The target is a hemerythrin-like domain-containing protein from leotiomyceta.

Target sequence: MAPATGTTSGPWADGPWPLIETPSKTQDISKHEALYIANEMAFAHNAMLRGLNALYLQAEQITESQDIADYLVFLRSWAGWVSHHHTLEEEQMFPQFEGVMKKPNFLEGNVNEHHAFQPILKQLLAYGTDTKPIEYNASTVCSLIEQMAPSFREHLANEITSLMSMEPYDGPALLKVYKDCEAEAGKQDKNVIPPMVLGLRDITFEGGNQWPAMPPFSTHFVHYLFARKHAGAWRFLPSDTWGNPRPLAFGKP

Starting minibinder sequence: SGGLLAPKNIEELKEMISQYKDFAADVPKNPEMSERINGKLLKEMNKSFYKWADEQLAELKKQQ

Predicted complex (target, then binder):
Amino acid sequence: MAPATGTTSGPWADGPWPLIETPSKTQDISKHEALYIANEMAFAHNAMLRGLNALYLQAEQITESQDIADYLVFLRSWAGWVSHHHTLEEEQMFPQFEGVMKKPNFLEGNVNEHHAFQPILKQLLAYGTDTKPIEYNASTVCSLIEQMAPSFREHLANEITSLMSMEPYDGPALLKVYKDCEAEAGKQDKNVIPPMVLGLRDITFEGGNQWPAMPPFSTHFVHYLFARKHAGAWRFLPSDTWGNPRPLAFGKP
Amino acid sequence: SGGLLAPKNIEELKEMISQYKDFAADVPKNPEMSERINGKLLKEMNKSFYKWADEQLAELKKQQ
């Protein structure tokens, strides 16, 4: 990897919308499967926030048609991933958690929180999907992000607390629900989701972490095989494939 | 998160195997890749990949 010779150092994707403290920072998450689940979700939510920050901070700094096209790939990939995540929660994960707990409205508040940002998220997905590079307007993207981000971040944080509150219930059964949903999420495009997610993580967060758990050499397979198809889009990511954070390539100096 | 790379069906697994074979053949021919992946590491990667692929095939056949 060559250093960014002659380029302006970009900002970091830790803001403007701050990351969420994970349960593992202050608790022994091995005590119960609900704590493990909440912790896994907190790392995934932080990857979503780093993506939101990266999209926001780089939107105004792209002028070349190819850079805009690649940015739009990243935008729709992120928006699609976040949309799929919440759909999976509403249609499978939360109802099945509630079934295990025998508490049919336990997560109703979290589902209701989705309503505050989902319409804007759909607009971002449509924008990234339907906009030609010549039509690109950075102010439009930034405005949509600004509209959704406060309620989105608040929801992502509130959900972690709700998931931890499942601790009184059947941990192994809750874990099975979570693992089934994780398998469904894995059915997404291998040329899109793995390269993006690995580059959204930060392995230095909270003094270091190993999220997500992966089979041996997974990062090599993603880096050399699956990242190739949309390689231009991954230039916008706040980390390399190994999860080492870096300044945003298209951020303001 | 055991699902990040799991193929959704046998056709996708075949595509992934084909992609891996092309990659593995290219490593010794490409100076940038061979700088990061020496012959010993490549042997370990090959072993790990085909073990994983066999496991995925077995799992997919259970779901047919």
């Amino acid at each position: 990897m060559a250093p960014a010779t002659g380029t302006t150092s970009g900002p970091w994707a830790d803001g403007p919308w701050p990351l969420i403290e994970t349960p593992s920072k202050t608790q022994d998450i091995s005590k119960h499967e609900a704590l493990y689940i909440a912790n896994e979700m907190a790392f995934a939510h932080n990857a979503m926030l780093r993506g939101l920050n990266a999209l926001y901070l780089q939107a105004e700094q792209i002028t070349e048609s190819q850079d805009i096209a690649d940015y739009l790939v990243f935008l729709r990939s992120w928006a699609g991933w976040v949309s799929h995540h919440h759909t999976l929660e509403e249609e499978q994960m939360f109802p099945q958690f509630e079934g295990v707990m025998k508490k049919p409205n336990f997560l109703e508040g979290n589902v209701n929180e989705h309503h505050a940002f989902q319409p804007i998220l759909k607009q971002l997905l449509a924008y990234g999907t339907d906009t030609k590079p010549i039509e690109y307007n950075a102010s439009t993207v930034c405005s949509l992000i600004e509209q959704m981000a406060p309620s989105f971040r608040e929801h992502l944080a509130n959900e972690i607390t709700s998931l931890m509150s499942m601790e009184p219930y059947d941990g192994p059964a809750l874990l099975k629900v979570y693992k089934d949903c994780e398998a469904e999420a894995g059915k997404q495009d291998k040329n899109v989701i793995p390269p993006m997610v690995l580059g959204l993580r930060d392995i230095t967060f909270e003094g270091g972490n190993q999220w997500p758990a992966m089979p041996p050499f997974s990062t090599h397979f993603v880096h050399y095989l699956f990242a190739r198809k949309h390689a231009g889009a991954w230039r916008f990511l706040p980390s390399d494939t190994w999860g080492n954070p870096r300044p945003l390539a298209f951020g303001k100096p | 998160s055991g699902g990040l790379l799991a193929p959704k069906n046998i056709e996708e697994l075949k595509e992934m195997i084909s992609q891996y074979k092309d990659f593995a053949a290219d490593v010794p021919k490409n100076p940038e890749m061979s700088e990061r992946i020496n012959g010993k590491l490549l042997k370990e990667m090959n072993k790990s990949f085909y073990k994983w692929a066999d496991e995925q095939l077995a799992e997919l056949k259970k779901q047919q």

All structures and binding outcomes described here were computed, not measured.

## Design 1: D26→E and N38→S

The binder's D26, in helix 1, and N38, in a loop, had no lasting contact with the target. Changing both was predicted to improve binding, and this design became the running best. E26 formed a salt bridge with target R228, while S38 stayed free. Glutamate's extra methylene probably brought its charge within reach, although neither change was tested alone.

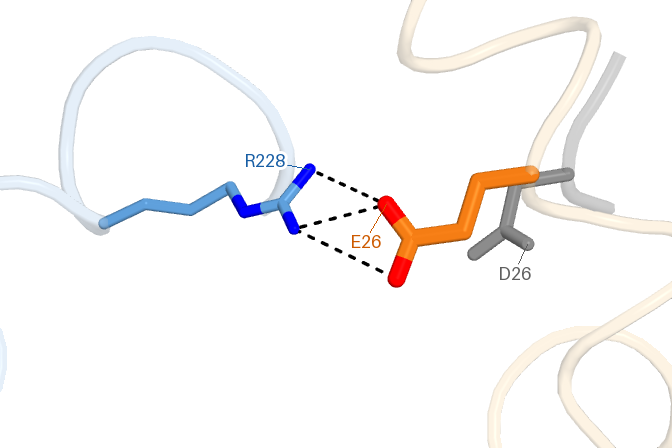
D26→E beside target R228, with the old side chain gray, the new one orange and target residues blue. Each close-up shows one of several predicted models, with close polar atoms joined by dashes; the discussion ignores those that don't recur across predictions.

## Design 2: R36→V and I37→Y

In binder helix 2, R36 grazed target H223 and Y224, and the adjoining loop residue I37 rested against Y224. The pair of changes was predicted to impair binding and was dropped. Y37 retained Y224 and added packing and a hydrogen bond to target H220, but V36 made no stable contact. Losing arginine's reach, or accommodating a bulky ring, may have outweighed the new bond.

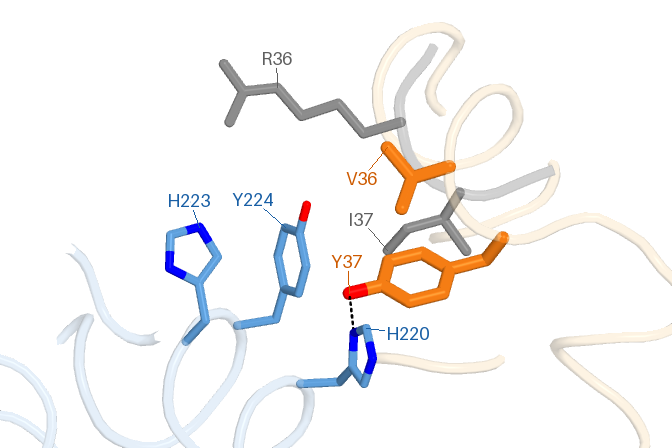
I37→Y and R36→V with target H220, H223 and Y224.

## Design 3: P7→N and K8→E

In the binder's N-terminal loop, P7 brushed target K190 and K8 lay against target K187. Predicted binding was impaired, so the running best stood. N7 and E8 touched those lysines only lightly, and binder L5 lost target S218 and V222. Although an acid would seem to suit nearby lysines, removing proline's rigidity or lysine's long aliphatic stem may have unsettled the loop.

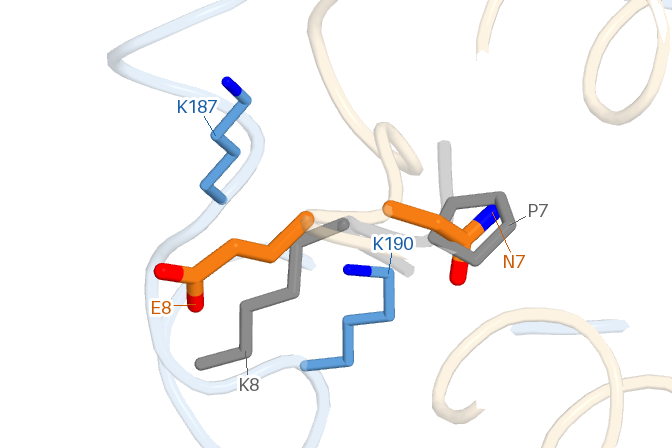
P7→N and K8→E near target K187 and K190.

## Design 4: L4→E and L5→E

Binder L4 sat against target P194 and L198, and its loop neighbour L5 against P194, S218, V222 and F226. The glutamates were predicted to impair binding severely and were not kept. The binder could no longer be placed reliably on the target. This largely nonpolar patch probably offered little compensation for stripping water from charged side chains.

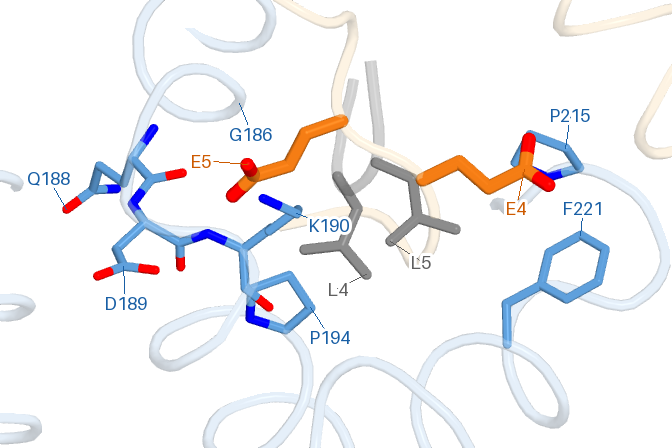
L4→E and L5→E with target residues including K190, P194 and F221.

## Design 5: I17→T and F23→L

Both changes lay in binder helix 1, where I17 had no persistent target contact and F23 met target Y224 and L225. Together they were predicted to improve binding greatly, giving a new running best.

L23 nestled against target F221 and Y224, while T17 remained off the interface. Binder S1 gained a hydrogen bond to target E182, and binder E12 and M16 gained packing against target K190, though the E26 salt bridge was among the contacts lost. The smaller leucine may have let the helix settle better against the aromatic rings, but an indirect contribution from T17 could not be excluded.

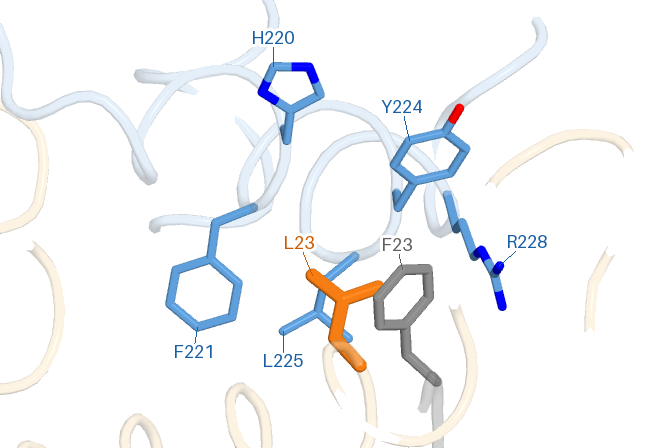
F23→L among target H220, F221, Y224, L225 and R228.

## Design 6: L5→R and K8→R

In the running best, L5 occupied the patch formed by target P194, S218, V222 and F226, and K8 leaned on target K187. A large impairment of binding was predicted, and both changes were discarded. No trustworthy binding arrangement emerged. Because K8→R preserved the charge, the likelier cause was replacing a snugly fitting leucine with a long, charged side chain.

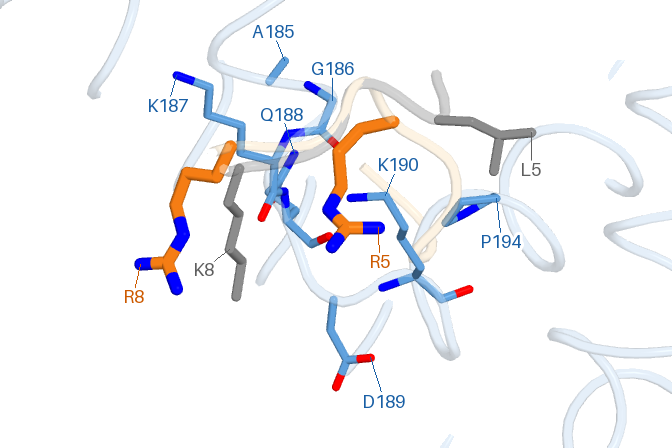
L5→R and K8→R, overlaid on the earlier pose, near target K187, K190 and P194.

## Design 7: E12→D and M16→W

From binder helix 1, E12 lay along target K190 and formed a salt bridge with it, while M16 touched target K190, F221 and F226. These changes were predicted to impair binding strongly, leaving the running best in place. D12 kept the salt bridge without the packing, W16 lost F221, and the backbone of binder A6 lost its hydrogen bond to K190. A shorter acid and a rigid indole probably fitted less well around that lysine.

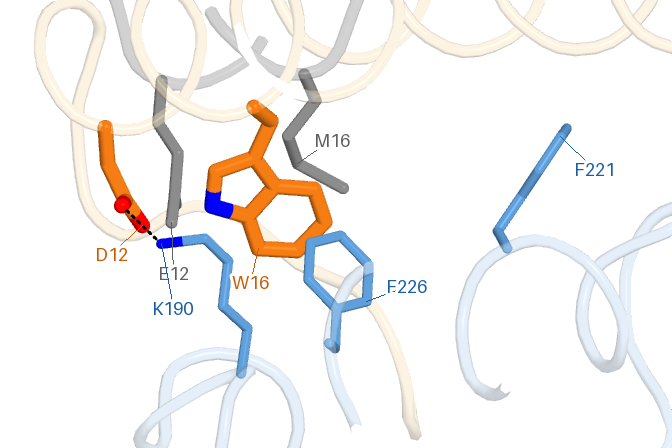
M16→W and E12→D with target K190, F221 and F226.

## Design 8: K8→Q and M33→I

Binder K8 contacted target K187, and M33, in helix 2, contacted target Y224. The prediction was for greatly impaired binding, and the design was set aside. Q8 added a hydrogen bond to the K187 backbone and I33 still met Y224, but binder M16 and Q19 lost target F221, and binder Y20 lost target F217. Replacing flexible methionine with β-branched isoleucine may have disturbed the seating of helix 1, though the local contacts did not explain the result.

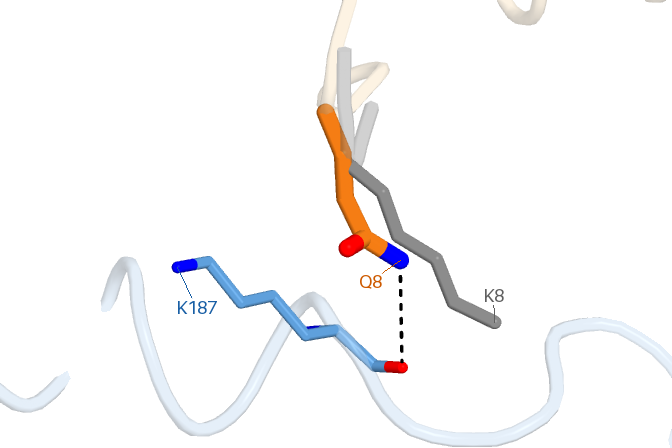
K8→Q beside target K187.

## Design 9: M16→Q and Q19→F

Along binder helix 1, M16 touched target K190, F221 and F226, and Q19 touched target F221 and L225. This combination was predicted to impair binding sharply and was not carried forward. The binder's position became uncertain, so new contacts could not be assigned. A polar amide may have replaced methionine poorly against the phenylalanines, or F19 may have crowded the surface.

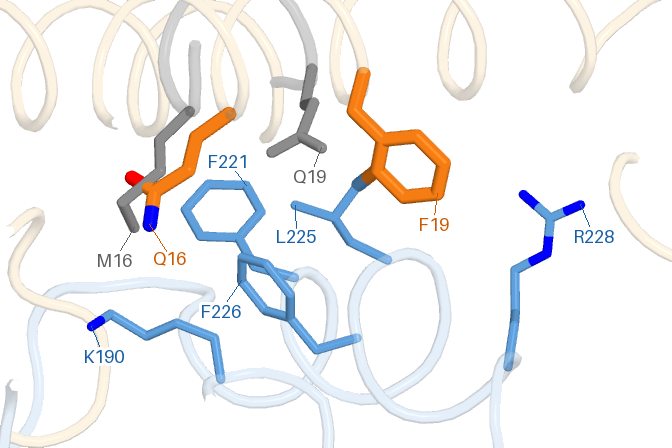
M16→Q and Q19→F with target K190, F221, L225 and F226.

## Design 10: M45→N and S48→E

In binder helix 3, M45 lay against target F217 and H220, while S48 touched target P216 and hydrogen-bonded to the F217 backbone. Predicted binding was heavily impaired, and the running best was retained. No dependable model of the complex resulted. Asparagine probably covered F217 less well than methionine, and a charged glutamate could not donate a hydrogen bond as serine can.

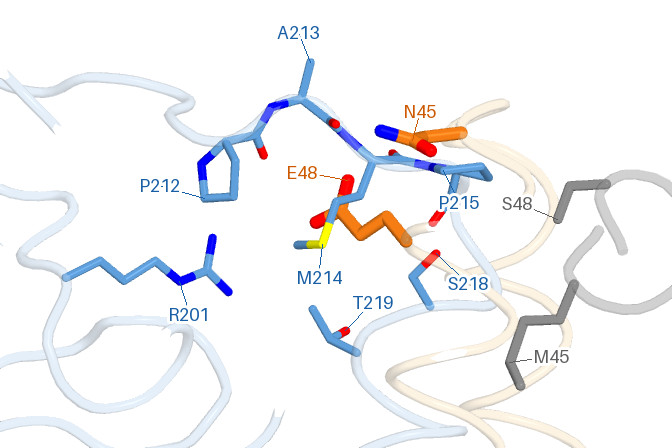
M45→N and S48→E, overlaid on the earlier pose, with target residues including M214, P215 and S218.

## Design 11: K8→P and L23→F

Binder K8 rested on target K187, and L23 on target F221 and Y224. Introducing proline while restoring the original phenylalanine was predicted to impair binding greatly, so neither was adopted. P8 made no lasting contact, and F23 returned to target Y224 and L225. Binder L5 lost some packing, and A6 lost its backbone hydrogen bond. The result was consistent with a preference for leucine at position 23, but proline may also have distorted the loop.

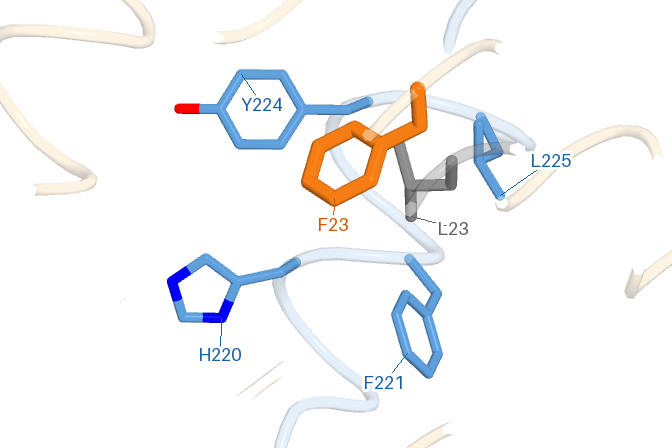
L23→F among target H220, F221, Y224 and L225.

## Design 12: S1→Q and S48→W

The binder's S1 hydrogen-bonded to target E182, and S48 met target P216 and the F217 backbone. The changes were rejected, with binding predicted to be severely impaired. Q1 moved to target P215, and W48 spread over target P215, P216, F217 and F221. Meanwhile, binder L4 lost target L198, and L5 lost P194 and V222. The new contacts apparently came at the cost of unseating the loop leucines.

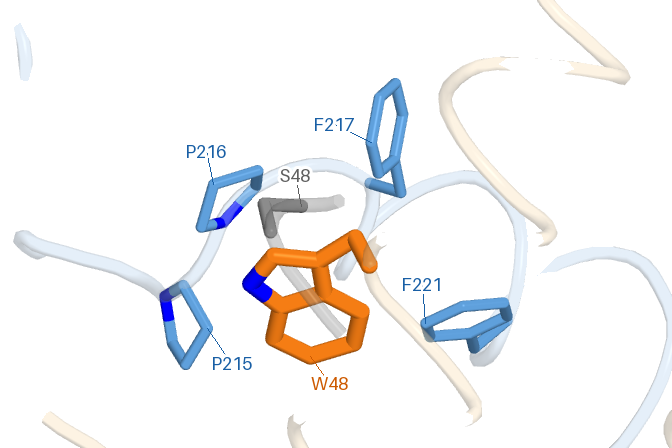
S48→W with target P215, P216, F217 and F221.

## Design 13: L5→Y and M33→R

Binder L5 was lodged among target P194, S218, V222 and F226, and M33 lay on target Y224. The substitutions were predicted to impair binding by a wide margin and were dropped. The binder shifted, with Y5 meeting target A213 instead and R33 only skimming Y224. Tyrosine may have been too large for the leucine site, and arginine may have lacked methionine's fit against the ring.

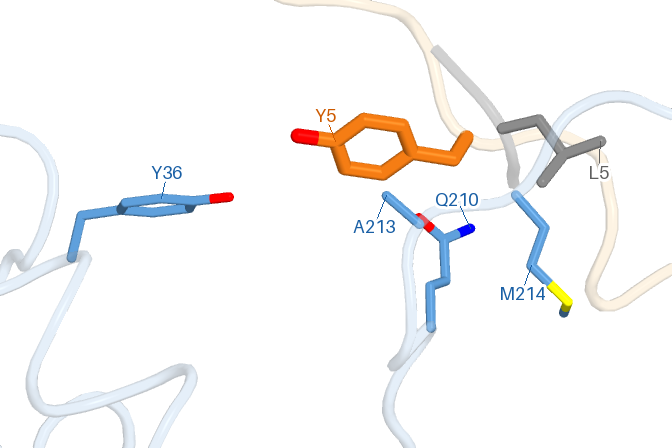
L5→Y, with the old binder overlaid on the new pose, near target Y36, Q210, A213 and M214.

## Design 14: L4→D and E12→D

Binder L4 touched target P194, V197 and L198, and E12 paired with target K190. A severe impairment of binding was predicted, and the running best stood. The binder's placement was unreliable. D12 had been compatible with a defined complex in design 7, which suggested that placing a charge on the nonpolar surface beneath L4 was the more disruptive change.

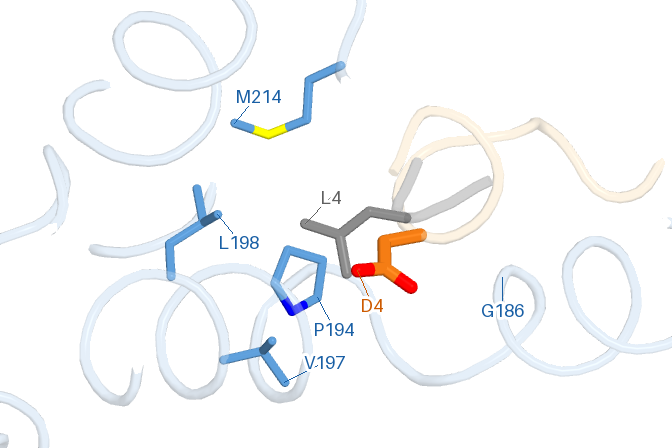
L4→D with target residues including P194, V197 and L198.

## Design 15: K8→Q and L41→T

Binder K8 lay against target K187, while L41, in helix 3, had only a glancing contact with target H220. Predicted binding was essentially unchanged, and the running best was kept. Q8 again touched K187 and hydrogen-bonded to its backbone, and T41 remained marginal. Both changes thus appeared tolerable, pointing to M33→I as the likelier cause of the loss in design 8.

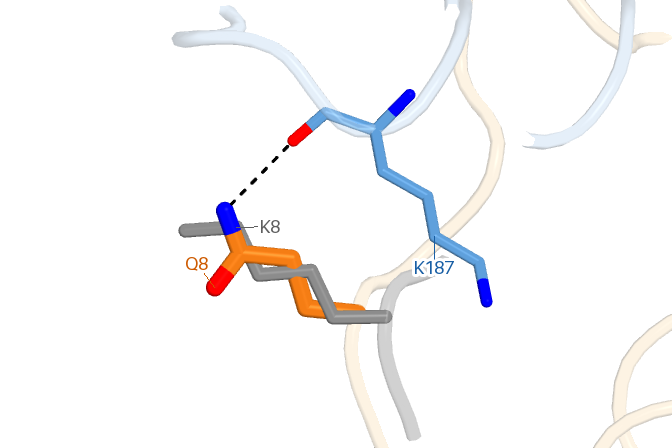
K8→Q next to target K187.

## Design 16: L5→M and R36→Y

Binder L5 contacted target P194, S218, V222 and F226. In the running best, R36 stretched across target H220, Y224 and W242 and hydrogen-bonded to Y224. Replacing both was predicted to impair binding drastically, and neither change was kept. No credible docked arrangement was obtained. Methionine, though nonpolar, lacks leucine's branched shape, and tyrosine may have been unable to reproduce arginine's contacts, but the effects could not be separated.

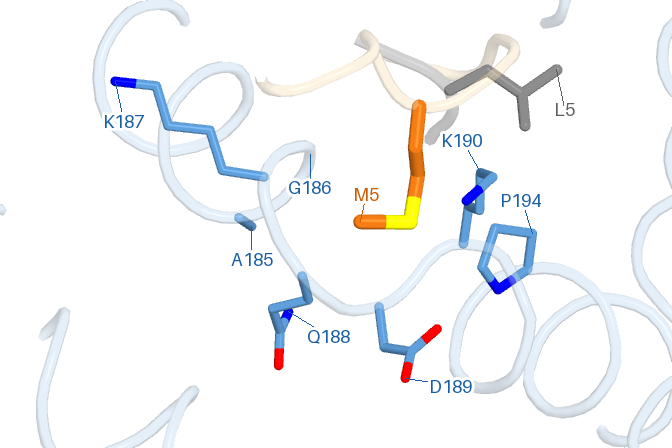
L5→M near target residues including G186, K190 and P194.

## Final design and target preferences

Design 5 was the best overall. It carried I17→T, F23→L, D26→E and N38→S, which together were predicted to improve binding greatly over the start, with a confidently modelled interface.

Final sequence: SGGLLAPKNIEELKEMTSQYKDLAAEVPKNPEMSERISGKLLKEMNKSFYKWADEQLAELKKQQ

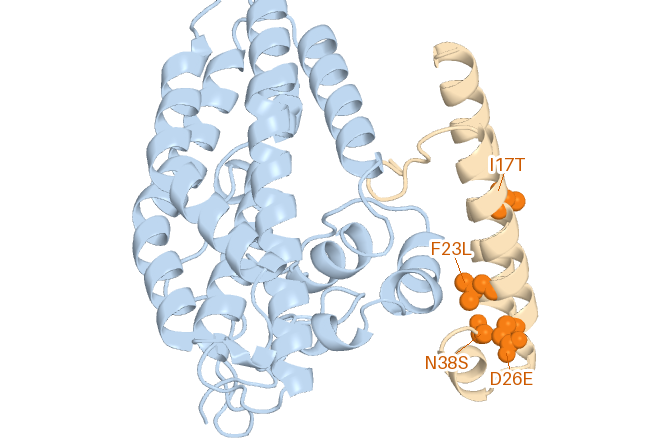
The final complex, with the target pale blue, the binder pale orange and side chains that differ from the start as orange spheres.

The predictions favored closely fitting nonpolar side chains, although paired changes left individual preferences as inferences. In the binder's N-terminal loop, leucines at positions 4 and 5 covered target P194, V197, L198, V222 and F226. In helix 1, flexible M16 and compact L23 joined Q19 and Y20 around target F221. Binder E32, M33, R36 and I37 gathered around target Y224, while M45, F49 and W52 covered target F217.

The favored polar residues were a glutamate at binder position 12, long enough both to pair with target K190 and to lie along it, and small hydrogen-bonding serines at positions 1 and 48. The E26 salt bridge was absent from the final model, and glutamine at position 8 with threonine at 41 was tolerated.

The predictions argued against charge at positions 4 and 5, reshaping L5 or the methionines, replacing R36, and adding bulky aromatic rings at the interface. Extra contacts were not enough to improve predicted binding when the loop leucines or helix 1 lost their seating.